The target is the immunity protein Imm2 from Streptomyces.

Target sequence: MPVYSSLTRALAEALLDILWFIDGSEDEQMDPDDAVKLLEGVALLVNKLSSDQRNELINLLGTMAEAEADSARREILEGFPEGFGLLEGAV

Starting minibinder sequence: DDEFVEELMELAEEEEDPEELKFIIELLIMLLYLLDKLIEIMKKRIKKGGGDDGKPKKRLKKLIKFLKEMREVFKVLAEYIKEKMKELQ

Predicted complex (target, then binder):
């Protein structure tokens, strides 16, 4: 029995969990320079998305943010589009 | 977790829209990138910790094992989705 409504939602939730882990890492667990480089790489991958794919990701993250009860996790979801340059390519 | 993997495969089997399958591949690329880099970072952290075999080193080793398992799951899933897209063409 699926817990998720779609594969895209399940993968986006996994993405959120990884980003949550990175955000929650302290300097002694993860070098800040490594964290920055990691997030820069995600931004490069986001930049390769088509306009349709960017819009789909924006909508998906928005739906997840509306359902998210934890304010810190919600902030990651709401900040993702601007932080990774997702809005620059959206129509 | 075996239940998670089973659910992902069920969801993958159900998805037949070529545009959604393409988007799924992009999400998987992002996930695999993150997992590869996190594994590298955590392995580097173990080396910096030296010969300390305490709780922190055990936690990092368990995390690396988990990340490698998830990477394998997403690799298998990506291969399945790519093969499915070939069949739909």
């Amino acid at each position: 029995m699926p817990v998720y409504s779609s594969l895209t939602r399940a993968l986006a939730e996994a993405l959120l969990d990884i980003l949550w882990f990175i955000d929650g890492s302290e300097d002694e667990q993860m070098d800040p320079d490594d964290a920055v480089k990691l997030l820069e790489g995600v931004a490069l991958l986001v930049n390769k998305l088509s306009s349709d794919q960017r819009n789909e990701l924006i909508n998906l993250l928005g739906t997840m943010a509306e359902a998210e009860a934890d304010s810190a996790r919600r902030e990651i979801l709401e900040g993702f589009p601007e932080g990774f340059g997702l809005l620059e390519g959206a129509v | 977790d075996d239940e998670f993997v089973e659910e992902l495969m069920e969801l993958a089997e159900e998805e037949e829209d070529p545009e959604e399958l393409k988007f799924i591949i992009e999400l998987l690329i992002m996930l695999l990138y993150l997992l590869d880099k996190l594994i590298e970072i955590m392995k580097k952290r173990i080396k910096k910790g030296g010969g300390d075999d305490g709780k922190p080193k055990k936690r990092l080793k368990k995390l690396i094992k988990f990340l490698k398992e998830m990477r394998e799951v997403f690799k298998v899933l990506a291969e399945y989705i790519k093969e499915k897209m070939k069949e739909l063409q």

All structures and binding effects here are inferred by computation, not observed in experiments.

## Variant 1

Met30Ile alters a binder helix 2 residue lying against target Leu45, Val46 and Leu49. Pro56Leu and Arg59Gln alter helix 3 positions without steady target contact. Does predicted binding drop?

Result: No, it climbs, and this becomes the working design. Ile30 keeps only Leu45 and Gln59 makes no lasting contact, but Leu56 reaches target Glu28, and binder Met42 meets target Met30. This added packing may help, though no substitution is isolated.

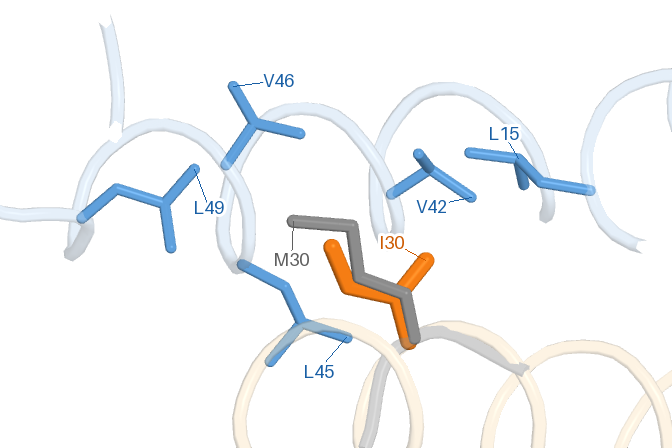
Met30Ile near target Leu45, Val46 and Leu49, with the old side chain gray, the new one orange and target residues blue. Each close-up shows one of several predicted models, with close polar atoms joined by dashes; only those that persist from model to model count as bonds in the text.

## Variant 2

In binder helix 1, Glu7Val replaces a hydrogen-bond partner of the target's Val3 and Tyr4 backbone, and Leu11Ile a neighbor of target Ser6 and Leu7. Tyr33Trp, in helix 2, alters a ring against target Leu38, Gly41, Val42 and Leu45. Is binding predicted to improve?

Result: No, it worsens, so the working design stays. Ile11 keeps its partners, but Trp33 loses Val42. Val7, whose side chain cannot hydrogen-bond, lets go of the target. Either loss could matter.

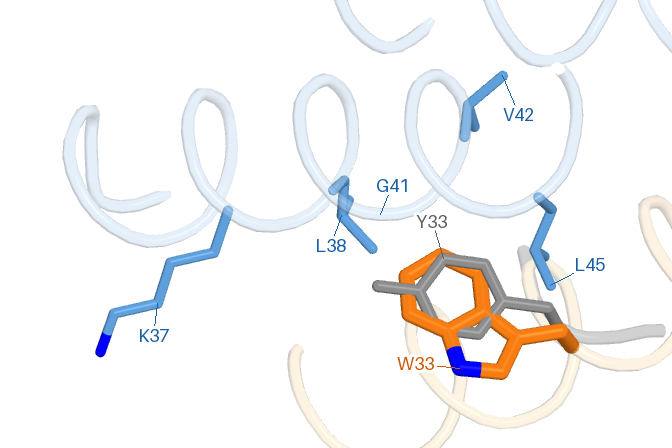
Tyr33Trp beside target Leu38, Gly41, Val42 and Leu45.

## Variant 3

Tyr33Trp returns with Glu20His, which removes a helix 2 charge near the target's like-charged Glu56, and Leu77Arg, at a helix 3 contact with target Leu7. Should I prioritize this variant?

Result: No; predicted binding falls sharply. His20 hydrogen-bonds to target Thr8, but Trp33 holds only Gly41 and Leu45, and Arg77 leaves Leu7. Lost hydrophobic packing probably outweighs the new bond.

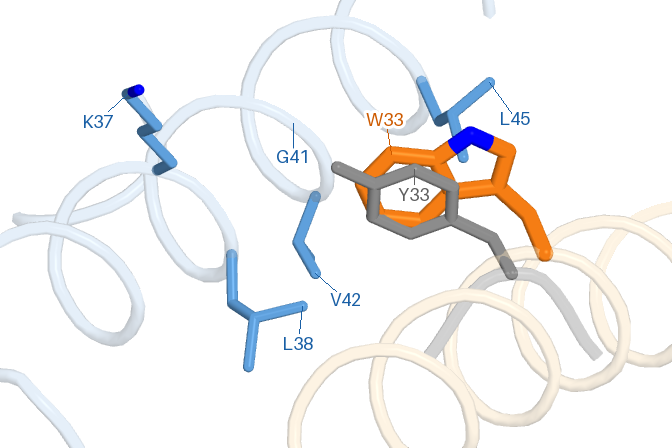
Tyr33Trp near target Gly41 and Leu45.

## Variant 4

Binder helix 2 takes Glu20Arg near target Glu56, Ile24Met against target Leu7 and Thr8, and Leu38Tyr against the target's own Leu38. Should these enter affinity maturation?

Result: No; they are predicted to undermine binding. Arg20 forms a salt bridge with Glu56, Met24 keeps its partners, and Tyr38 reaches target Ile18, Phe21, Ile22 and Met30. However, binder Tyr33 loses target Leu38 and binder Leu63 loses Phe21, so the bulky ring may displace its neighbors.

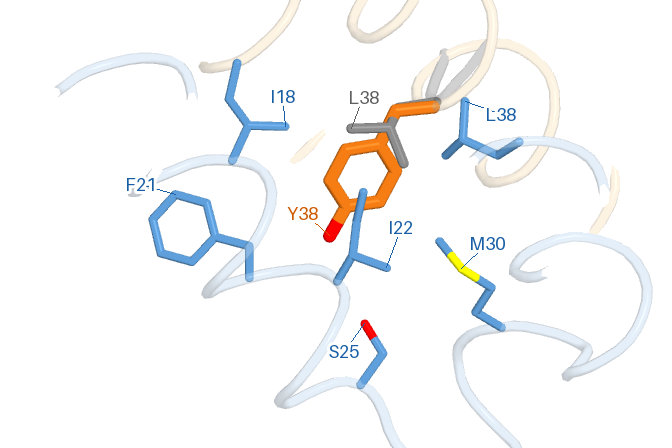
Leu38Tyr among target Ile18, Phe21, Ile22 and Met30.

## Variant 5

Ala12Asp changes a binder helix 1 residue grazing target Leu7. In helix 2, Leu28His and Ile29Glu change contacts with target Leu11 and Leu45, respectively. Does modelled binding drop?

Result: Yes, steeply. Asp12 meets Leu7 and His28 stays on Leu11, while Glu29 nearly loses Leu45. Polar groups likely pay a price for shedding water beside these leucines.

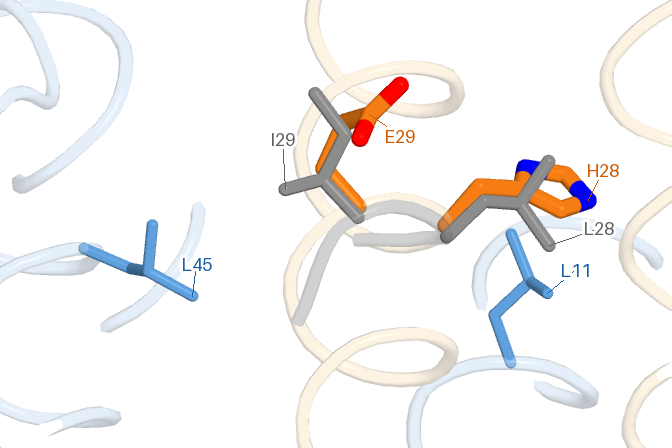
Leu28His and Ile29Glu with target Leu11 and Leu45.

## Variant 6

Glu7Phe replaces the binder's link to the target's N-terminal backbone. Leu38Val and Met42Asn alter helix 2 contacts with target Leu38 and Met30, respectively. Is the binder expected to bind better?

Result: No, much worse in the model. Phe7 touches only target Tyr4, without hydrogen bonds. Val38 shifts to target Phe21 and Ile22, and Asn42 loses Met30. Both ends of the interface probably suffer.

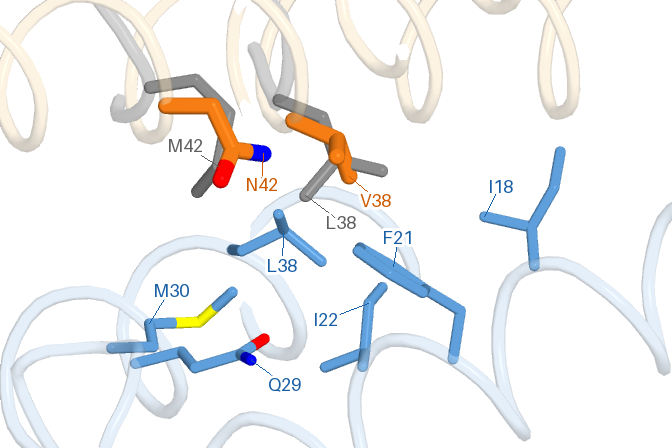
Leu38Val and Met42Asn near target Phe21, Ile22 and Met30.

## Variant 7

Binder Glu7Gln comes with Phe23Gln and Tyr33Arg. Phe23, in helix 2, rests against target Thr8, Gln53, Glu56 and Leu57, while Tyr33 spans the target from Leu38 to Leu45. Should I prioritize making this one?

Result: No; computed binding falls heavily. Gln7 still hydrogen-bonds to the target backbone. Gln23 bonds to the Gln53 backbone but loses Thr8 and Leu57, and Arg33 keeps only Leu45. Flexible polar chains seem poor replacements for broad rings.

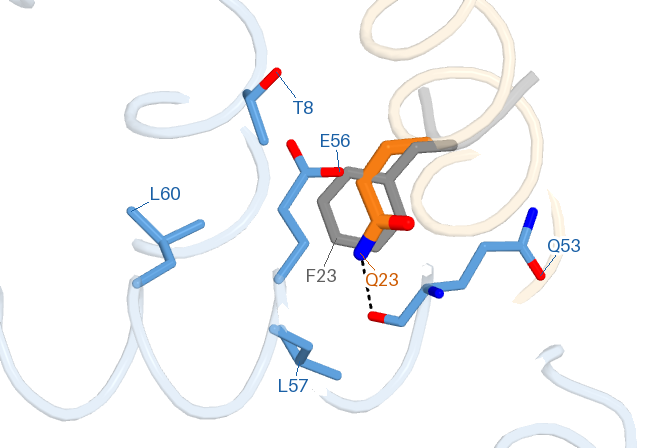
Phe23Gln near target Thr8, Gln53, Glu56 and Leu57.

## Variant 8

Phe23His and Tyr33Arg alter the same two binder rings, and Leu77Phe enlarges the contact with target Leu7. Do they belong in affinity maturation?

Result: No; they are predicted to weaken binding greatly. The binder docks differently, with His23 hydrogen-bonded to target Gln53 and neither Arg33 nor Phe77 steadily engaged. The original placement may depend on the replaced side chains.

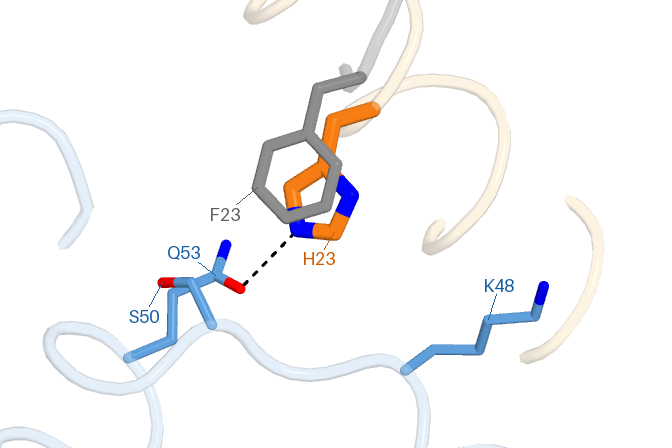
Phe23His near target Lys48, Ser50 and Gln53, with the old binder laid onto the new pose.

## Variant 9

Tyr33His shrinks the binder's ring over target Val42, Leu35Val shortens a helix 2 contact with target Ile18, and Ile81Phe enlarges a helix 3 residue skimming target Leu7. Does predicted binding drop?

Result: Yes, by a lot. His33 loses target Leu38 and Val42, and Val35 hardly reaches Ile18. Phe81 gains Leu7 as binder Leu77 loses it. The smaller, more polar ring at 33 plausibly covers its patch poorly.

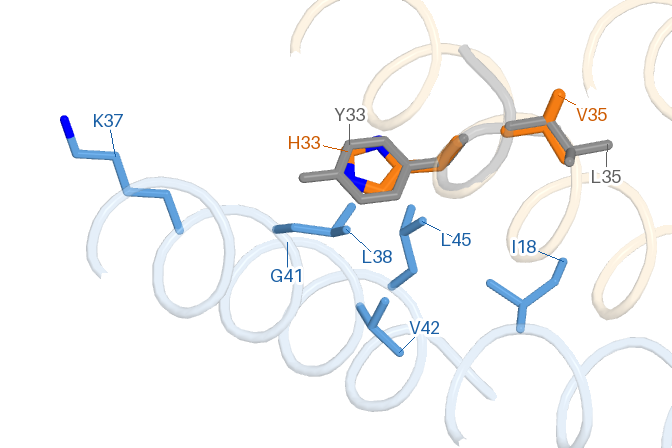
Tyr33His and Leu35Val near target Ile18, Leu38, Val42 and Leu45.

## Variant 10

In binder helix 2, Glu20Leu removes the charge near target Glu56, and Lys22Arg changes a marginal contact with target Gln53. Leu63Ile alters a helix 3 partner of target Phe21. Does computed binding improve?

Result: No, it is about the same, and the working design stays. Ile63 keeps Phe21, while Leu20 and Arg22 only brush the target. The repulsion from Glu56 may cost little.

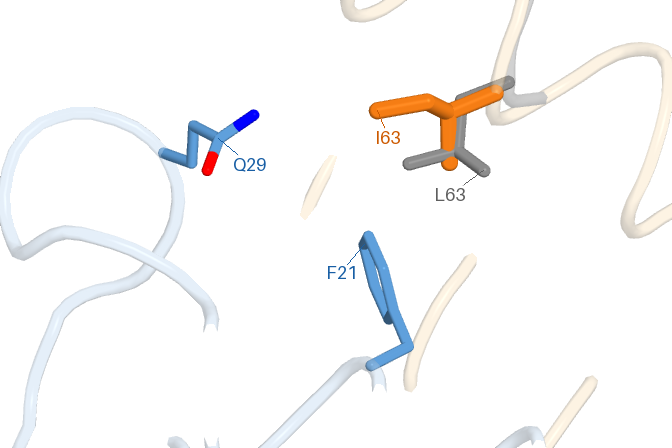
Leu63Ile beside target Phe21 and Gln29.

## Variant 11

Binder Ala12Gly, near target Leu7, joins Phe23Lys, at the ring on target Thr8 and Leu57. Lys44Pro replaces a helix 2 salt bridge to target Asp34. Should I prioritize this set?

Result: No; expected binding falls sharply. Lys23 pairs with target Glu56 but loses the ring's other partners, Pro44 loses Asp34, and Gly12 remains peripheral. Glycine and proline may also destabilize their helices.

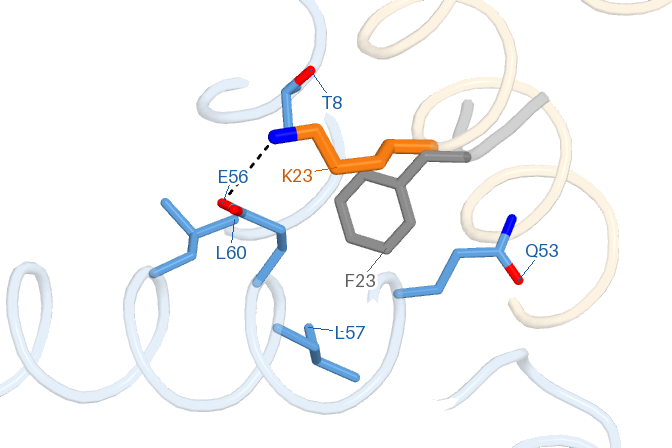
Phe23Lys near target Thr8, Glu56 and Leu57.

## Variant 12

Phe4Tyr alters a binder helix 1 contact with target Tyr4. In helix 2, Lys37Glu sits against target Leu38, and Arg45Gln changes a hydrogen-bond partner of the target's Glu28 backbone. Should these enter affinity maturation?

Result: Yes; they are predicted to boost binding, and this becomes the working design. Binder Tyr4 and Glu37 keep their partners. Gln45 retains the hydrogen bond and now rests on target Gln29 and Met30, while binder Lys48 gains a salt bridge to target Asp31. A closer fit along this loop may explain the combined gain.

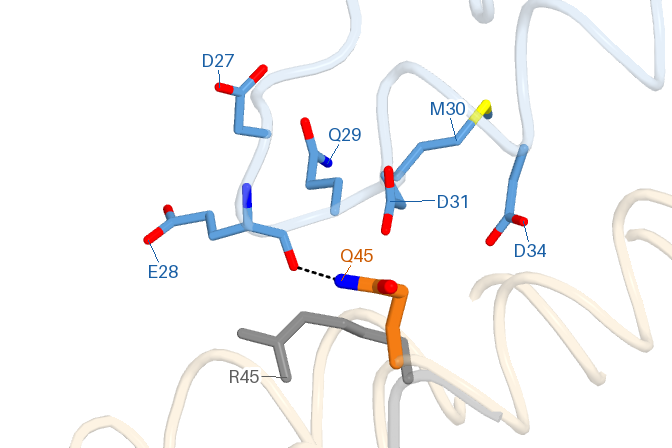
Arg45Gln beside target Glu28, Gln29, Met30 and Asp31.

## Variant 13

In binder helix 2, Leu31Glu changes a residue nestled among target Leu11, Ala14 and Leu15. Glu37Asp and Leu38Phe alter two contacts with target Leu38. Does modelled binding drop?

Result: Yes, it drops. Asp37 keeps its contact and Phe38 reaches target Ile18, Phe21, Ile22 and Met30. Glu31 hydrogen-bonds to the Leu15 backbone but loses Leu11 and Ala14. A charge in this hydrophobic site is a likely cost.

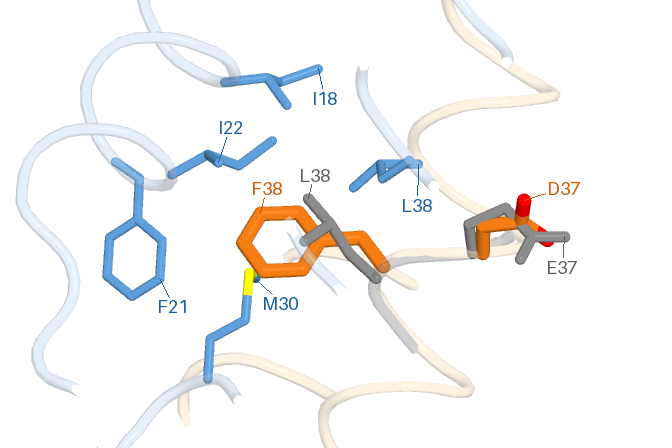
Leu38Phe and Glu37Asp near target Ile18, Phe21, Ile22, Met30 and Leu38.

## Variant 14

Binder Ala12Val sits near target Leu7, and Leu28Ile against target Leu11. Ile41Arg changes a helix 2 residue touching target Met30, Asp34 and Leu38. Is binding predicted to be better?

Result: No, far worse. Val12 meets Leu7 as binder Leu77 loses it, and Ile28 keeps Leu11. Arg41 forms a salt bridge with Asp34 but gives up Met30 and Leu38, probably a poor trade.

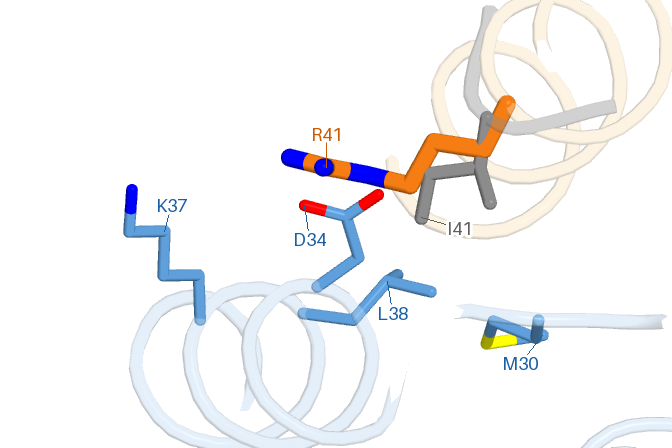
Ile41Arg near target Met30, Asp34 and Leu38.

## Variant 15

Binder Ala12Glu lies near target Leu7, and Glu20Asp near target Glu56. Leu27Lys changes a helix 2 residue seated on target Thr8 and Leu11. Should I prioritize this combination?

Result: No; predicted binding falls steeply. The model finds no reliable placement, so contacts cannot explain the loss. Burying lysine against Leu11 is one possible cause.

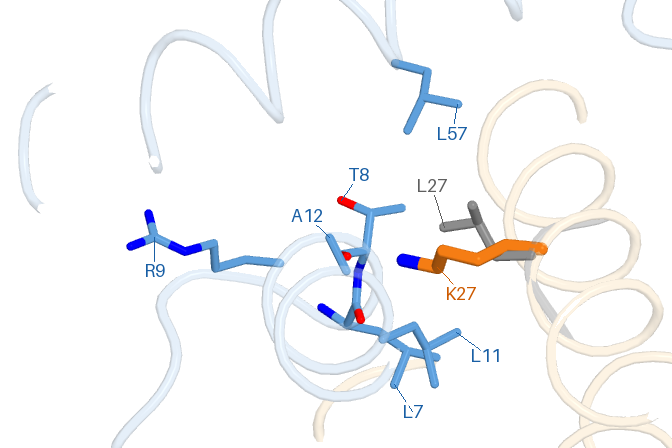
Leu27Lys near target Thr8 and Leu11, with the variant laid onto the earlier design's pose.

## Variant 16

Leu35Gln, in binder helix 2, changes a contact with target Ile18. In helix 3, Leu56Asn and Phe74Asn change contacts with target Glu28 and Leu11, respectively. Should these enter affinity maturation?

Result: Optional; predicted binding is essentially unaffected, and the working design stays. Gln35 and Asn74 nearly lose their partners, while Asn56 hydrogen-bonds to the Glu28 backbone. Either those contacts matter little or the new bond compensates.

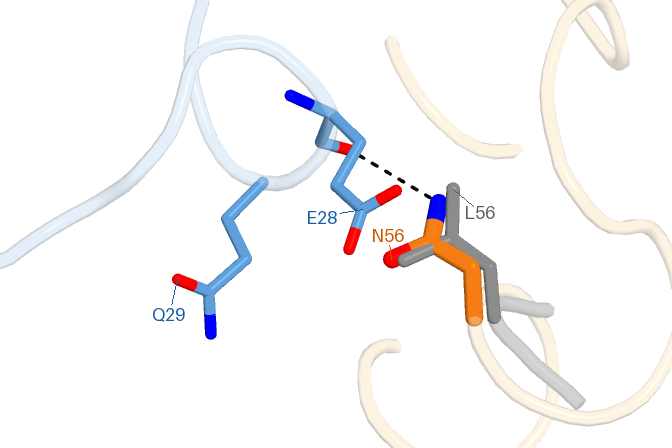
Leu56Asn beside target Glu28 and Gln29.

## What the target wants

The best design is variant 12, carrying Phe4Tyr, Met30Ile, Lys37Glu, Arg45Gln, Pro56Leu and Arg59Gln. It is predicted to bind better than the start, with a confidently modelled interface.

Final sequence: DDEYVEELMELAEEEEDPEELKFIIELLIILLYLLDELIEIMKKQIKKGGGDDGKLKKQLKKLIKFLKEMREVFKVLAEYIKEKMKELQ

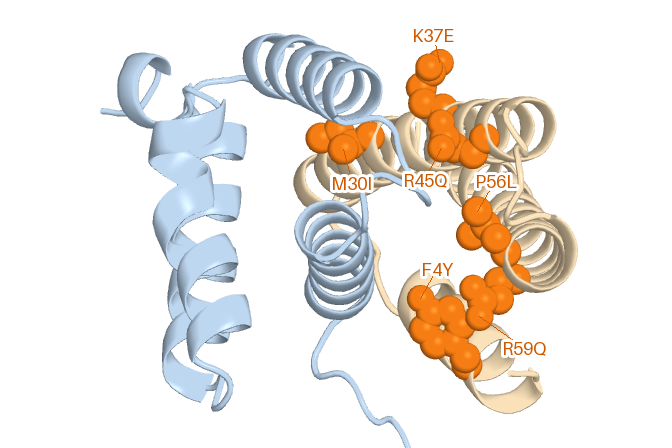
The final complex, with the target pale blue, the binder pale orange and side chains that differ from the start as orange spheres.

Because substitutions always came in groups, preferences at single positions are inferences. The predictions favor a hydrophobic face on binder helix 2: Phe23 on target Thr8 and Leu57, leucines at 27, 28 and 31 around target Leu11, Tyr33 over target Leu38 to Leu45, and Ile41 between target Met30 and Leu38. Every variant replacing Phe23, Tyr33 or binder Leu38 fares worse.

At the edges, they favor hydrogen bonds from binder Glu7 and Gln45 to the target backbone, and salt bridges from Lys44 and Lys48 to target Asp34 and Asp31. Binder positions 20, 22, 35, 56, 63 and 74 tolerate at least some change.

The predictions argue against charges on the hydrophobic face, helix-breaking residues, and trading broad packing for a single salt bridge or hydrogen bond.